User: The target is an S-protein homolog from Maleae.

Target sequence: MKGTILRQFSYSLLLLVFSICPSTSDIFPGKKHFVRVVNDLEAKRLDVHCYSADDVIDRTLSTKGEQLEFEFRSVVNTYWNCSMNSVVGHVEIEAYISEDPLIDECGGVHCIWNAREDGIYLYRIKHSDYVKKYDWIPKPLRVRSIKRNVRP

Starting minibinder: NSSSLSAEERLARAYAEFISANHELHDLARALKAKAESGEGVSAEEIEEFRSKAEELREKGEELKEEWPGIKQYGMKARMYDRYLKELDQ

This is the structural model for those sequences.
């Protein structure tokens, strides 16, 4: 019973604060977060397809050093996944997940991903280093299957 | 050529197929969310269909991970599906 009374009081106090001090409500709009995907492949194109609950972003990064960066405001259910496609393979990564250990590993408001010949690396801001998080998966060979008999 | 598929080719096909299906599921989720936000409403049948598809895909993802233990990503995490379903249930 004591804990219930204290929780009831704290909840009532929060409601009172929101009711009494409306002019300060816009001071804390939430922090912007960013995902960056960098083409770190030698002379290879990288096709990037990122998506969230609300948005889809497609970009071709034609040469090494090109990047895609986008901003969003993070809430409790925010996520971004990014599929990456190149001649070295295909892989989808969890580029951002709110309230996930990944965010601590990114080490700042940017989660920065580099696509390299041998996989996808996360840049850890607070460590100033890269850690490989994903391997490329080989893409299916193009096969004109008799079983499929697919019309173009 | 009728040669049997290598383990690598079977993985490549299964992964590509799974990722494509996962993108289609996320497209459906965004469409249902947009419908709900428009005030049109989302039926209980539409929500149950989404939930059923999400569960089927999750099960396929677990099968893929069991067969190919080196793969790190198997589609939408269960907690993200649960959050989607709660959001749509409004």
């Amino acid at each position: 019973m004591k804990g219930t009374i204290l929780r009831q009081f704290s909840y009532s106090l929060l409601l009172l604060v929101f009711s009494i001090c409306p002019s300060t409500s816009d001071i804390f709009p939430g922090k912007k977060h960013f995902v960056r995907v960098v083409n770190d492949l030698e002379a290879k194109r990288l096709d990037v397809h990122c998506y969230s609950a609300d948005d889809v972003i497609d970009r071709t990064l034609s040469t090494k050093g090109e990047q895609l960066e986008f901003e969003f405001r993070s809430v409790v259910n925010t996520y971004w996944n990014c599929s990456m496609n190149s001649v070295v393979g295909h892989v989808e990564i969890e580029a951002y997940i709110s309230e996930d250990p990944l965010i601590d590993e990114c080490g700042g408001v940017h989660c920065i991903w580099n696509a390299r010949e041998d996989g996808i690396y996360l840049y850890r801001i607070k460590h100033s280093d890269y850690v490989k998080k994903y391997d490329w998966i080989p893409k299916p060979l193009r096969v004109r299957s008799i079983k499929r008999n697919v019309r173009p | 050529n009728s040669s049997s598929l290598s383990a690598e080719e079977r993985l490549a096909r299964a992964y590509a197929e799974f990722i494509s299906a996962n993108h289609e599921l996320h497209d459906l989720a965004r469409a249902l969310k947009a419908k709900a936000e428009s005030g049109e409403g989302v039926s209980a049948e539409e929500i149950e269909e989404f939930r059923s598809k999400a569960e089927e895909l999750r099960e396929k993802g677990e099968e893929l991970k069991e067969e190919w233990p080196g793969i790190k990503q198997y589609g939408m995490k269960a907690r993200m599906y649960d959050r989607y379903l709660k959001e749509l249930d409004q």

All structures here, and all gains and losses in binding, are computational estimates rather than measurements.

Are Y15M and R79K likely to make the binder stickier?

Model: No, it is predicted to be far less sticky, with no reliable binding pose. Originally, binder Y15 rests against target H90, V91 and I137 and hydrogen-bonds to the E92 backbone, while binder R79 forms a salt bridge with target D100. Lysine keeps the charge, but methionine has neither ring nor hydroxyl.

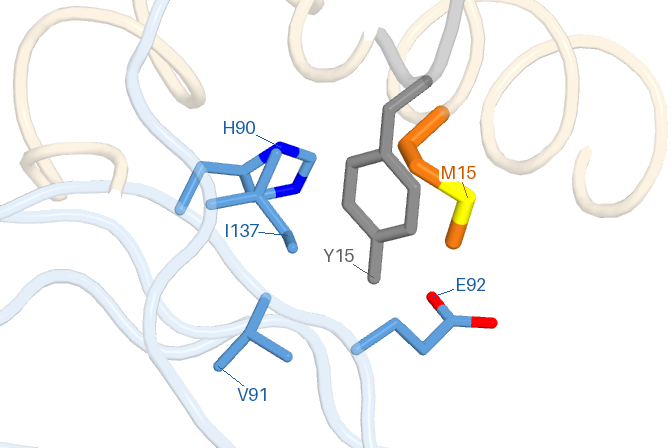
Y15M beside target H90, V91, E92 and I137, with the old side chain gray, the new one orange and target residues blue. Dashes in these pictures mark polar contacts in a single prediction; the text counts only contacts that most of the models share.

User: Does a design with E9I and M80R outperform the parent sequence?

Model: No, it is predicted to underperform badly. Isoleucine loses binder E9's contact and backbone hydrogen bond with target L141. Arginine still lies against target Y79, as methionine does, but the binder shifts position.

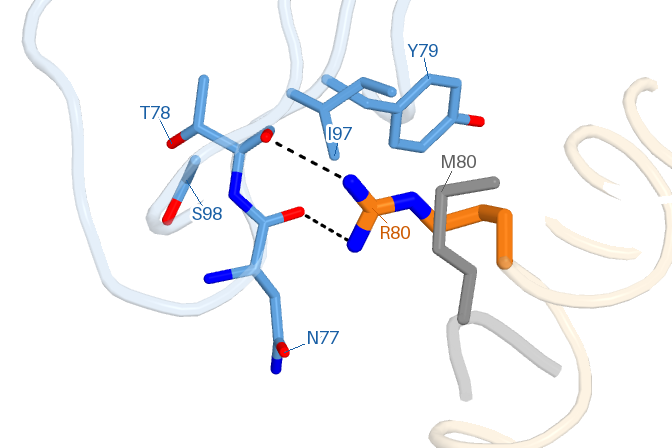
M80R near target N77, Y79 and I97.

User: Would I regret ordering R30E with M80F?

Model: Probably; predicted binding gets much worse, and the pose becomes uncertain. Binder R30 normally hydrogen-bonds to the target's S52 backbone and lies along A53, D54 and V56. Glutamate may be repelled by this acidic loop, though phenylalanine could also disturb the contact with target Y79.

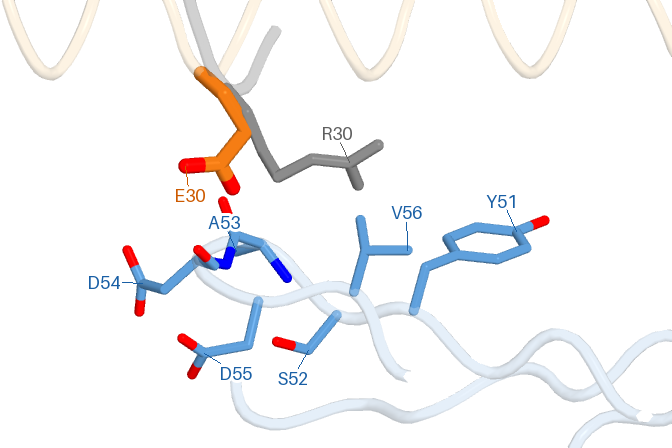
R30E beside target S52, A53, D54 and V56.

User: With Q73K and M80Y, would the complex be more or less stable?

Model: Far less stable in the model, which finds no convincing pose. Binder Q73 sits against target E92, E94 and Y134, where lysine might seem welcome. The bulkier tyrosine may fit poorly against target Y79, but the effects cannot be separated.

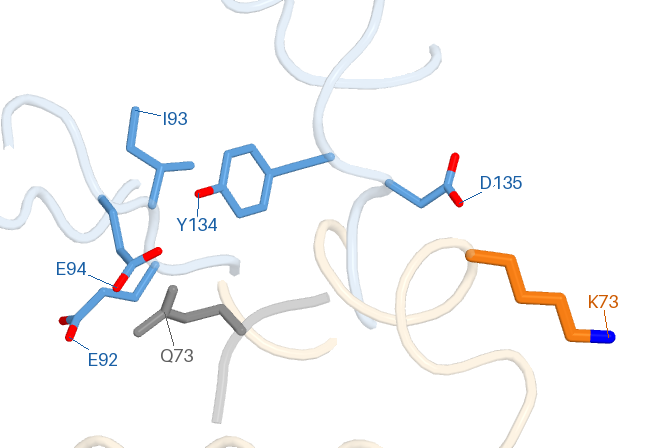
Q73K near target E92, E94 and Y134.

User: Would swapping in H26N and E66R be an upgrade?

Model: No, a large predicted downgrade, without a dependable pose. Binder H26 nestles against target Y51 and Y79, hydrogen-bonding to the latter. Binder E66 has no lasting target contact, so losing the histidine ring is the likelier cause.

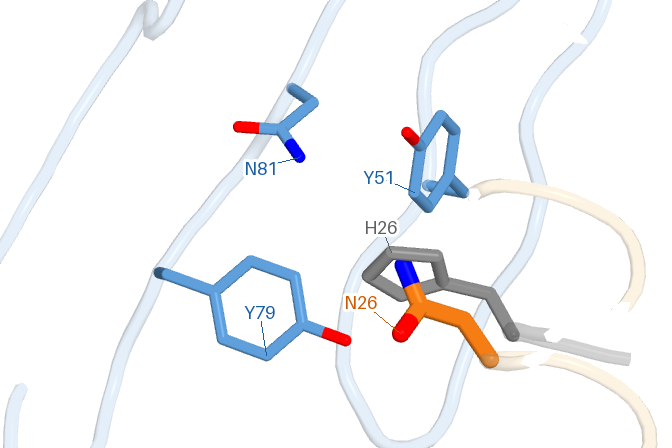
H26N beside target Y51 and Y79.

User: Would Y15D and R30K make this a poorer binder?

Model: Yes, a much poorer one is predicted, with no settled pose. Aspartate puts a short, charged group where the ring meets target V91 and I137. Lysine stays positive but may not reproduce arginine's hold on the target's S52 backbone.

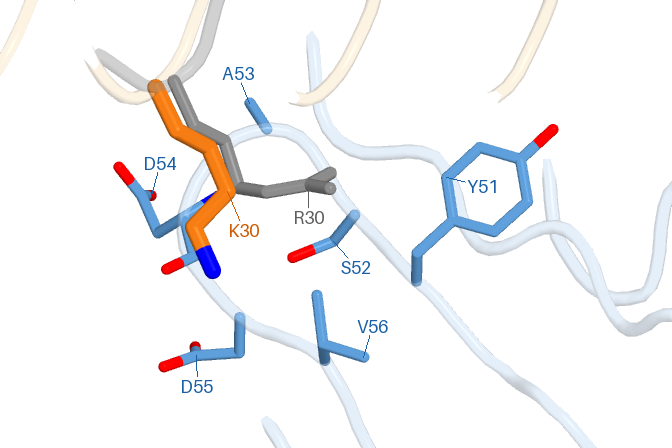
R30K beside target S52, A53, D54 and V56.

User: Are H26K and K72V likely to add stickiness?

Model: No, predicted stickiness falls sharply, and the placement is unreliable. A flexible lysine replaces the ring against target Y51 and Y79, while valine may be too short to reach target Y134 as binder K72 does.

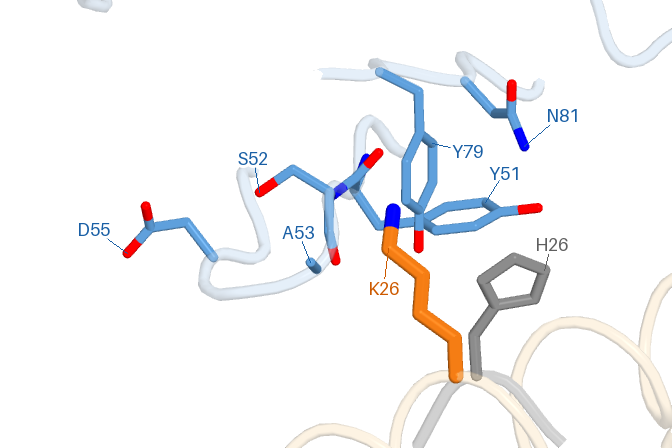
H26K near target Y51 and Y79.

User: Is it fair to say M76E with Y84F beats the parent sequence?

Model: No, it is predicted to fall far behind, lacking a credible pose. Binder M76 only grazes target Y79, and binder Y84 grazes target A53 and Y79. Such light contacts do not explain the loss, although added negative charge may suit this acidic surface poorly.

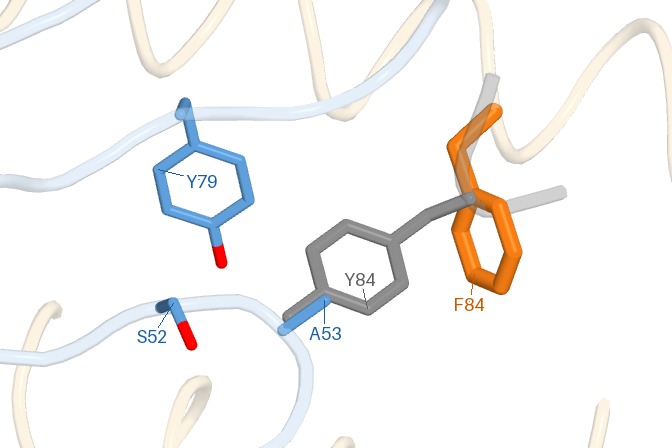
Y84F near target A53 and Y79.

User: Would I regret ordering Y15F with Q73N?

Model: Probably; expected binding is far worse, and no clear pose emerges. Phenylalanine keeps the ring but cannot hydrogen-bond to the target's E92 backbone. Asparagine shortens the reach toward target E94 and Y134. Either small change could matter.

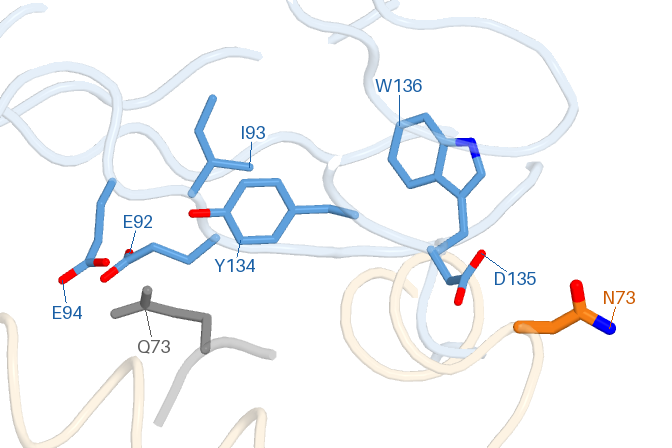
Q73N near target E92, E94 and Y134.

User: Would E37A and Y84L make the complex more or less stable?

Model: Much more stable, by prediction. Alanine makes no lasting contact but removes a negative charge beside target D54, plausibly relieving repulsion. Leucine settles against target A53, which tyrosine only brushes. Binder R30 also gains target D55, while binder L11 and I19 lose target I137 and H90, respectively. Credit goes to the pair, and both mutations enter the parent sequence.

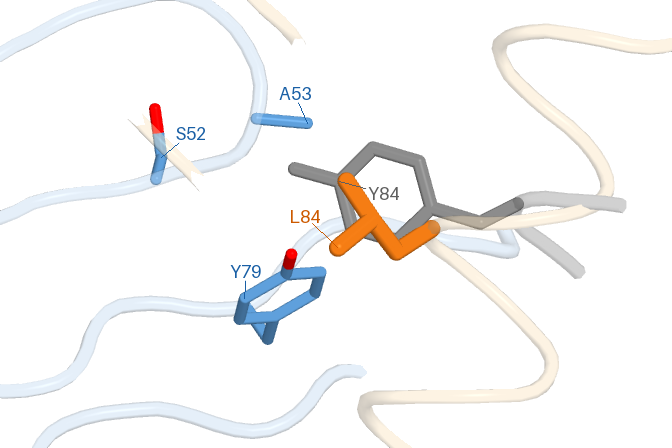
Y84L beside target S52, A53 and Y79.

User: Would R30N with K86R be an upgrade?

Model: No, a steep downgrade in the model. Asparagine only skims target A53, giving up arginine's hold on the loop, and R86 loses lysine's faint contact with target N77. The binder shifts: its H26 trades target Y79 for the S52 backbone, and its H23 loses the hydrogen bond to target S83.

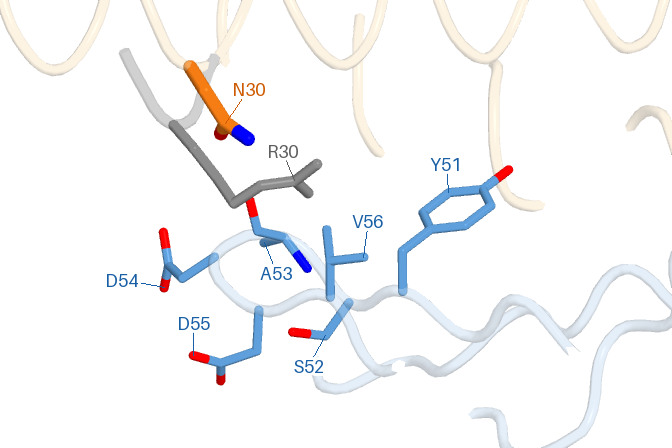
R30N beside target S52, A53, D54 and D55.

User: Would R13A and K33L make it a poorer binder?

Model: Yes, far poorer, as predicted. Alanine keeps little of binder R13's contact with target P140, and leucine exchanges the salt bridge to target D54 for a glancing touch on A53. Binder E9 also loses its hydrogen bond to target L141. New packing by binder A12 and I19 apparently cannot compensate.

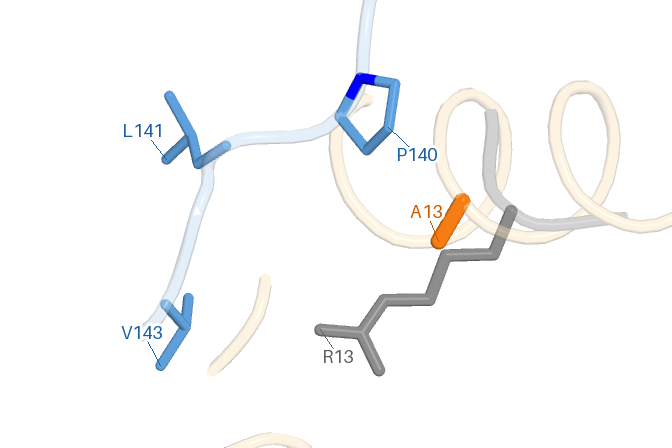
R13A near target P140, L141 and V143.

User: Are Y15L and R30E likely to make it stickier?

Model: No, likely far less sticky, with no trustworthy modelled pose. Leucine is hydrophobic but cannot hydrogen-bond to the target's E92 backbone, and glutamate again brings negative charge toward target D54 and D55.

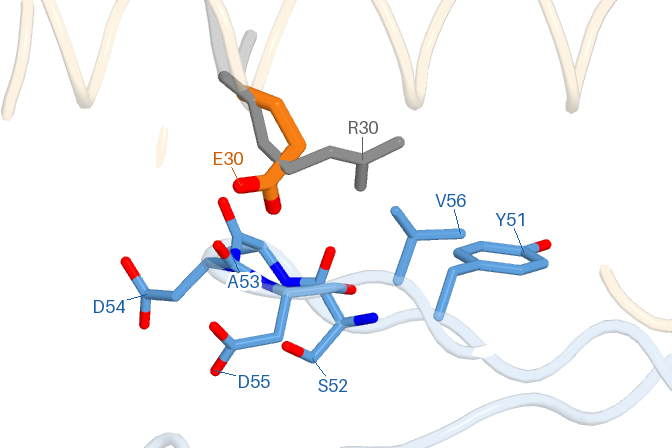
R30E near target S52, D54 and D55.

User: Does L11M with M76Q outperform the parent sequence?

Model: Yes, it is predicted to bind better. Where methionine just brushes target E94, Q76 packs against target E94 and Y134 and hydrogen-bonds to Y134. A neutral amide may suit this spot better than methionine or the earlier glutamate. M11 adds only light contact with target I137 and P138. Binder I71, R79 and R83 gain packing on target I137, D100 and I97, respectively. Neither mutation is isolated, and both join the parent sequence.

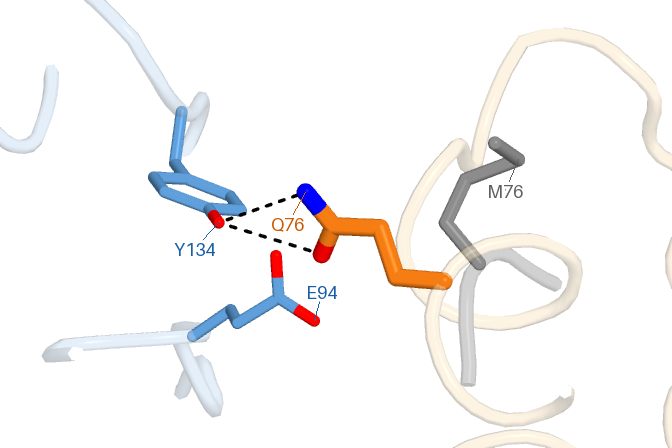
M76Q beside target E94 and Y134.

User: Would I regret ordering Q73F with K77F?

Model: Probably; predicted binding gets worse. F77 loses lysine's salt bridge with target E92 and finds no stable replacement. F73 leaves target Y134 and only grazes E94, while binder Q76 loses Y134 too. This patch seems to prefer polar side chains.

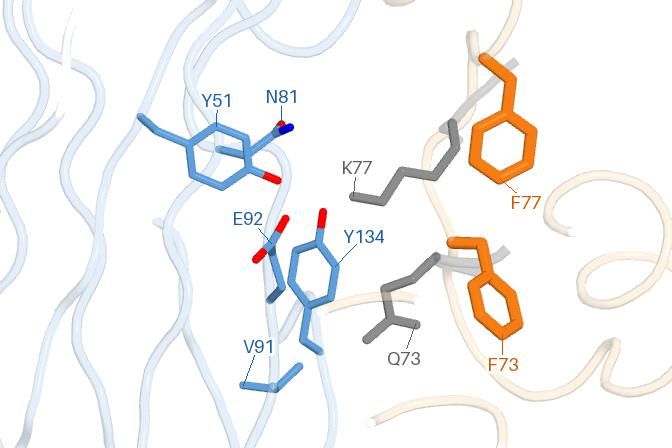
K77F and Q73F near target E92 and Y134.

User: With E8S and H26N, is the complex more or less stable?

Model: Far less stable computationally, and the pose is in doubt. Serine shortens the side chain resting on target P138, and asparagine again removes the ring against target Y51 and Y79. The repeat casts suspicion on H26N without isolating it.

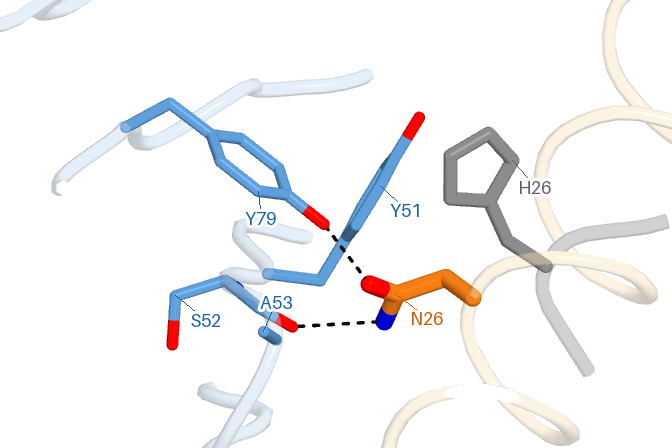
H26N near target Y51 and Y79.

User: Would H23T with R83N be an upgrade?

Model: No, a major predicted downgrade. Binder H23 packs against target H49 and Y51 and hydrogen-bonds to S83 and E92; threonine only skims H49 and E92. Binder R83 touches target N77, Y79 and I97 and hydrogen-bonds to T78 and S98; the shorter asparagine holds only N77. Binder Q76 also loses target Y134.

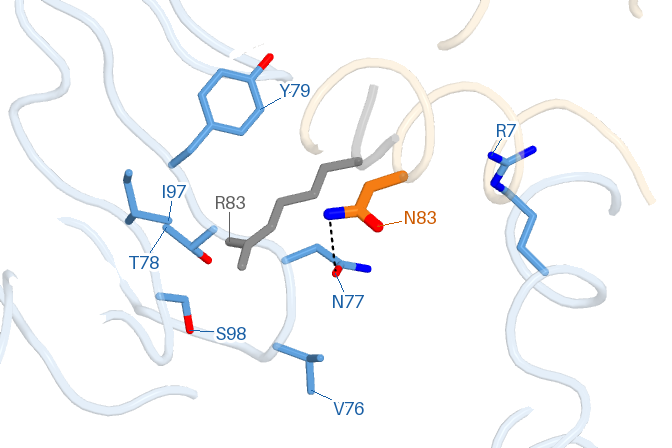
R83N near target N77, T78, I97 and S98.

User: Would Y15N and N22Y make it a poorer binder?

Model: Yes, the prediction is far poorer, with no well-defined pose. Asparagine lacks the ring that covers target H90, V91 and I137, and tyrosine may crowd target Y51, which binder N22 lightly touches.

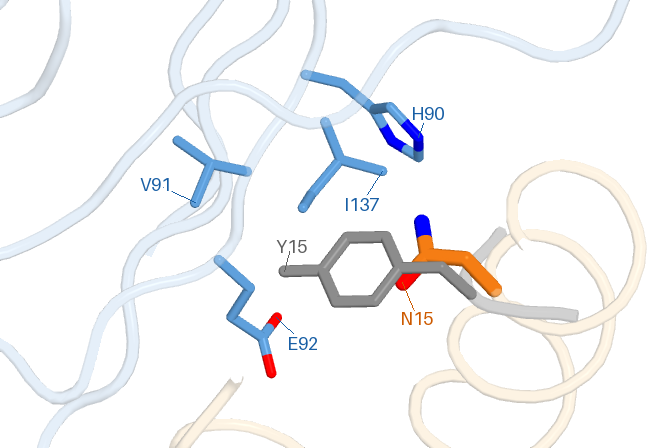
Y15N beside target H90, V91, E92 and I137.

User: Which design is best overall, and what does this target want?

Model: The best carries L11M, E37A, M76Q and Y84L, and is predicted to bind far better than the start, with a confidently modelled interface.

Final sequence: NSSSLSAEERMARAYAEFISANHELHDLARALKAKAASGEGVSAEEIEEFRSKAEELREKGEELKEEWPGIKQYGQKARMYDRLLKELDQ

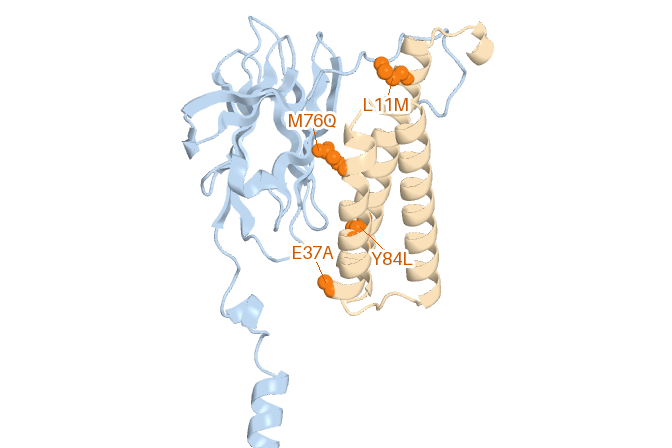
The final complex, with the target pale blue, the binder pale orange and the changed side chains as orange spheres.

Mutations always come in pairs, so individual preferences are inferences. On the binder's first helix, the predictions favor rings that also hydrogen-bond: Y15 at target H90–E92, H23 at Y51, S83 and E92, and H26 at Y51 and Y79. Binder E9 and R13 cover target P140 and L141.

They also favor long, positive side chains: binder R30 and K33 at the target loop around D54, K77 at target E92, R79 at target D100, and R83 reaching target T78 and S98. On the third helix, binder Q73 and Q76 suit target Y134, M80 suits target Y79, and L84 suits target A53.

The predictions argue against negative charge near target D54, as at binder positions 30 and 37, against replacing those rings or shortening those arginines, and against aromatic substitutions at binder positions 73, 77 and 80.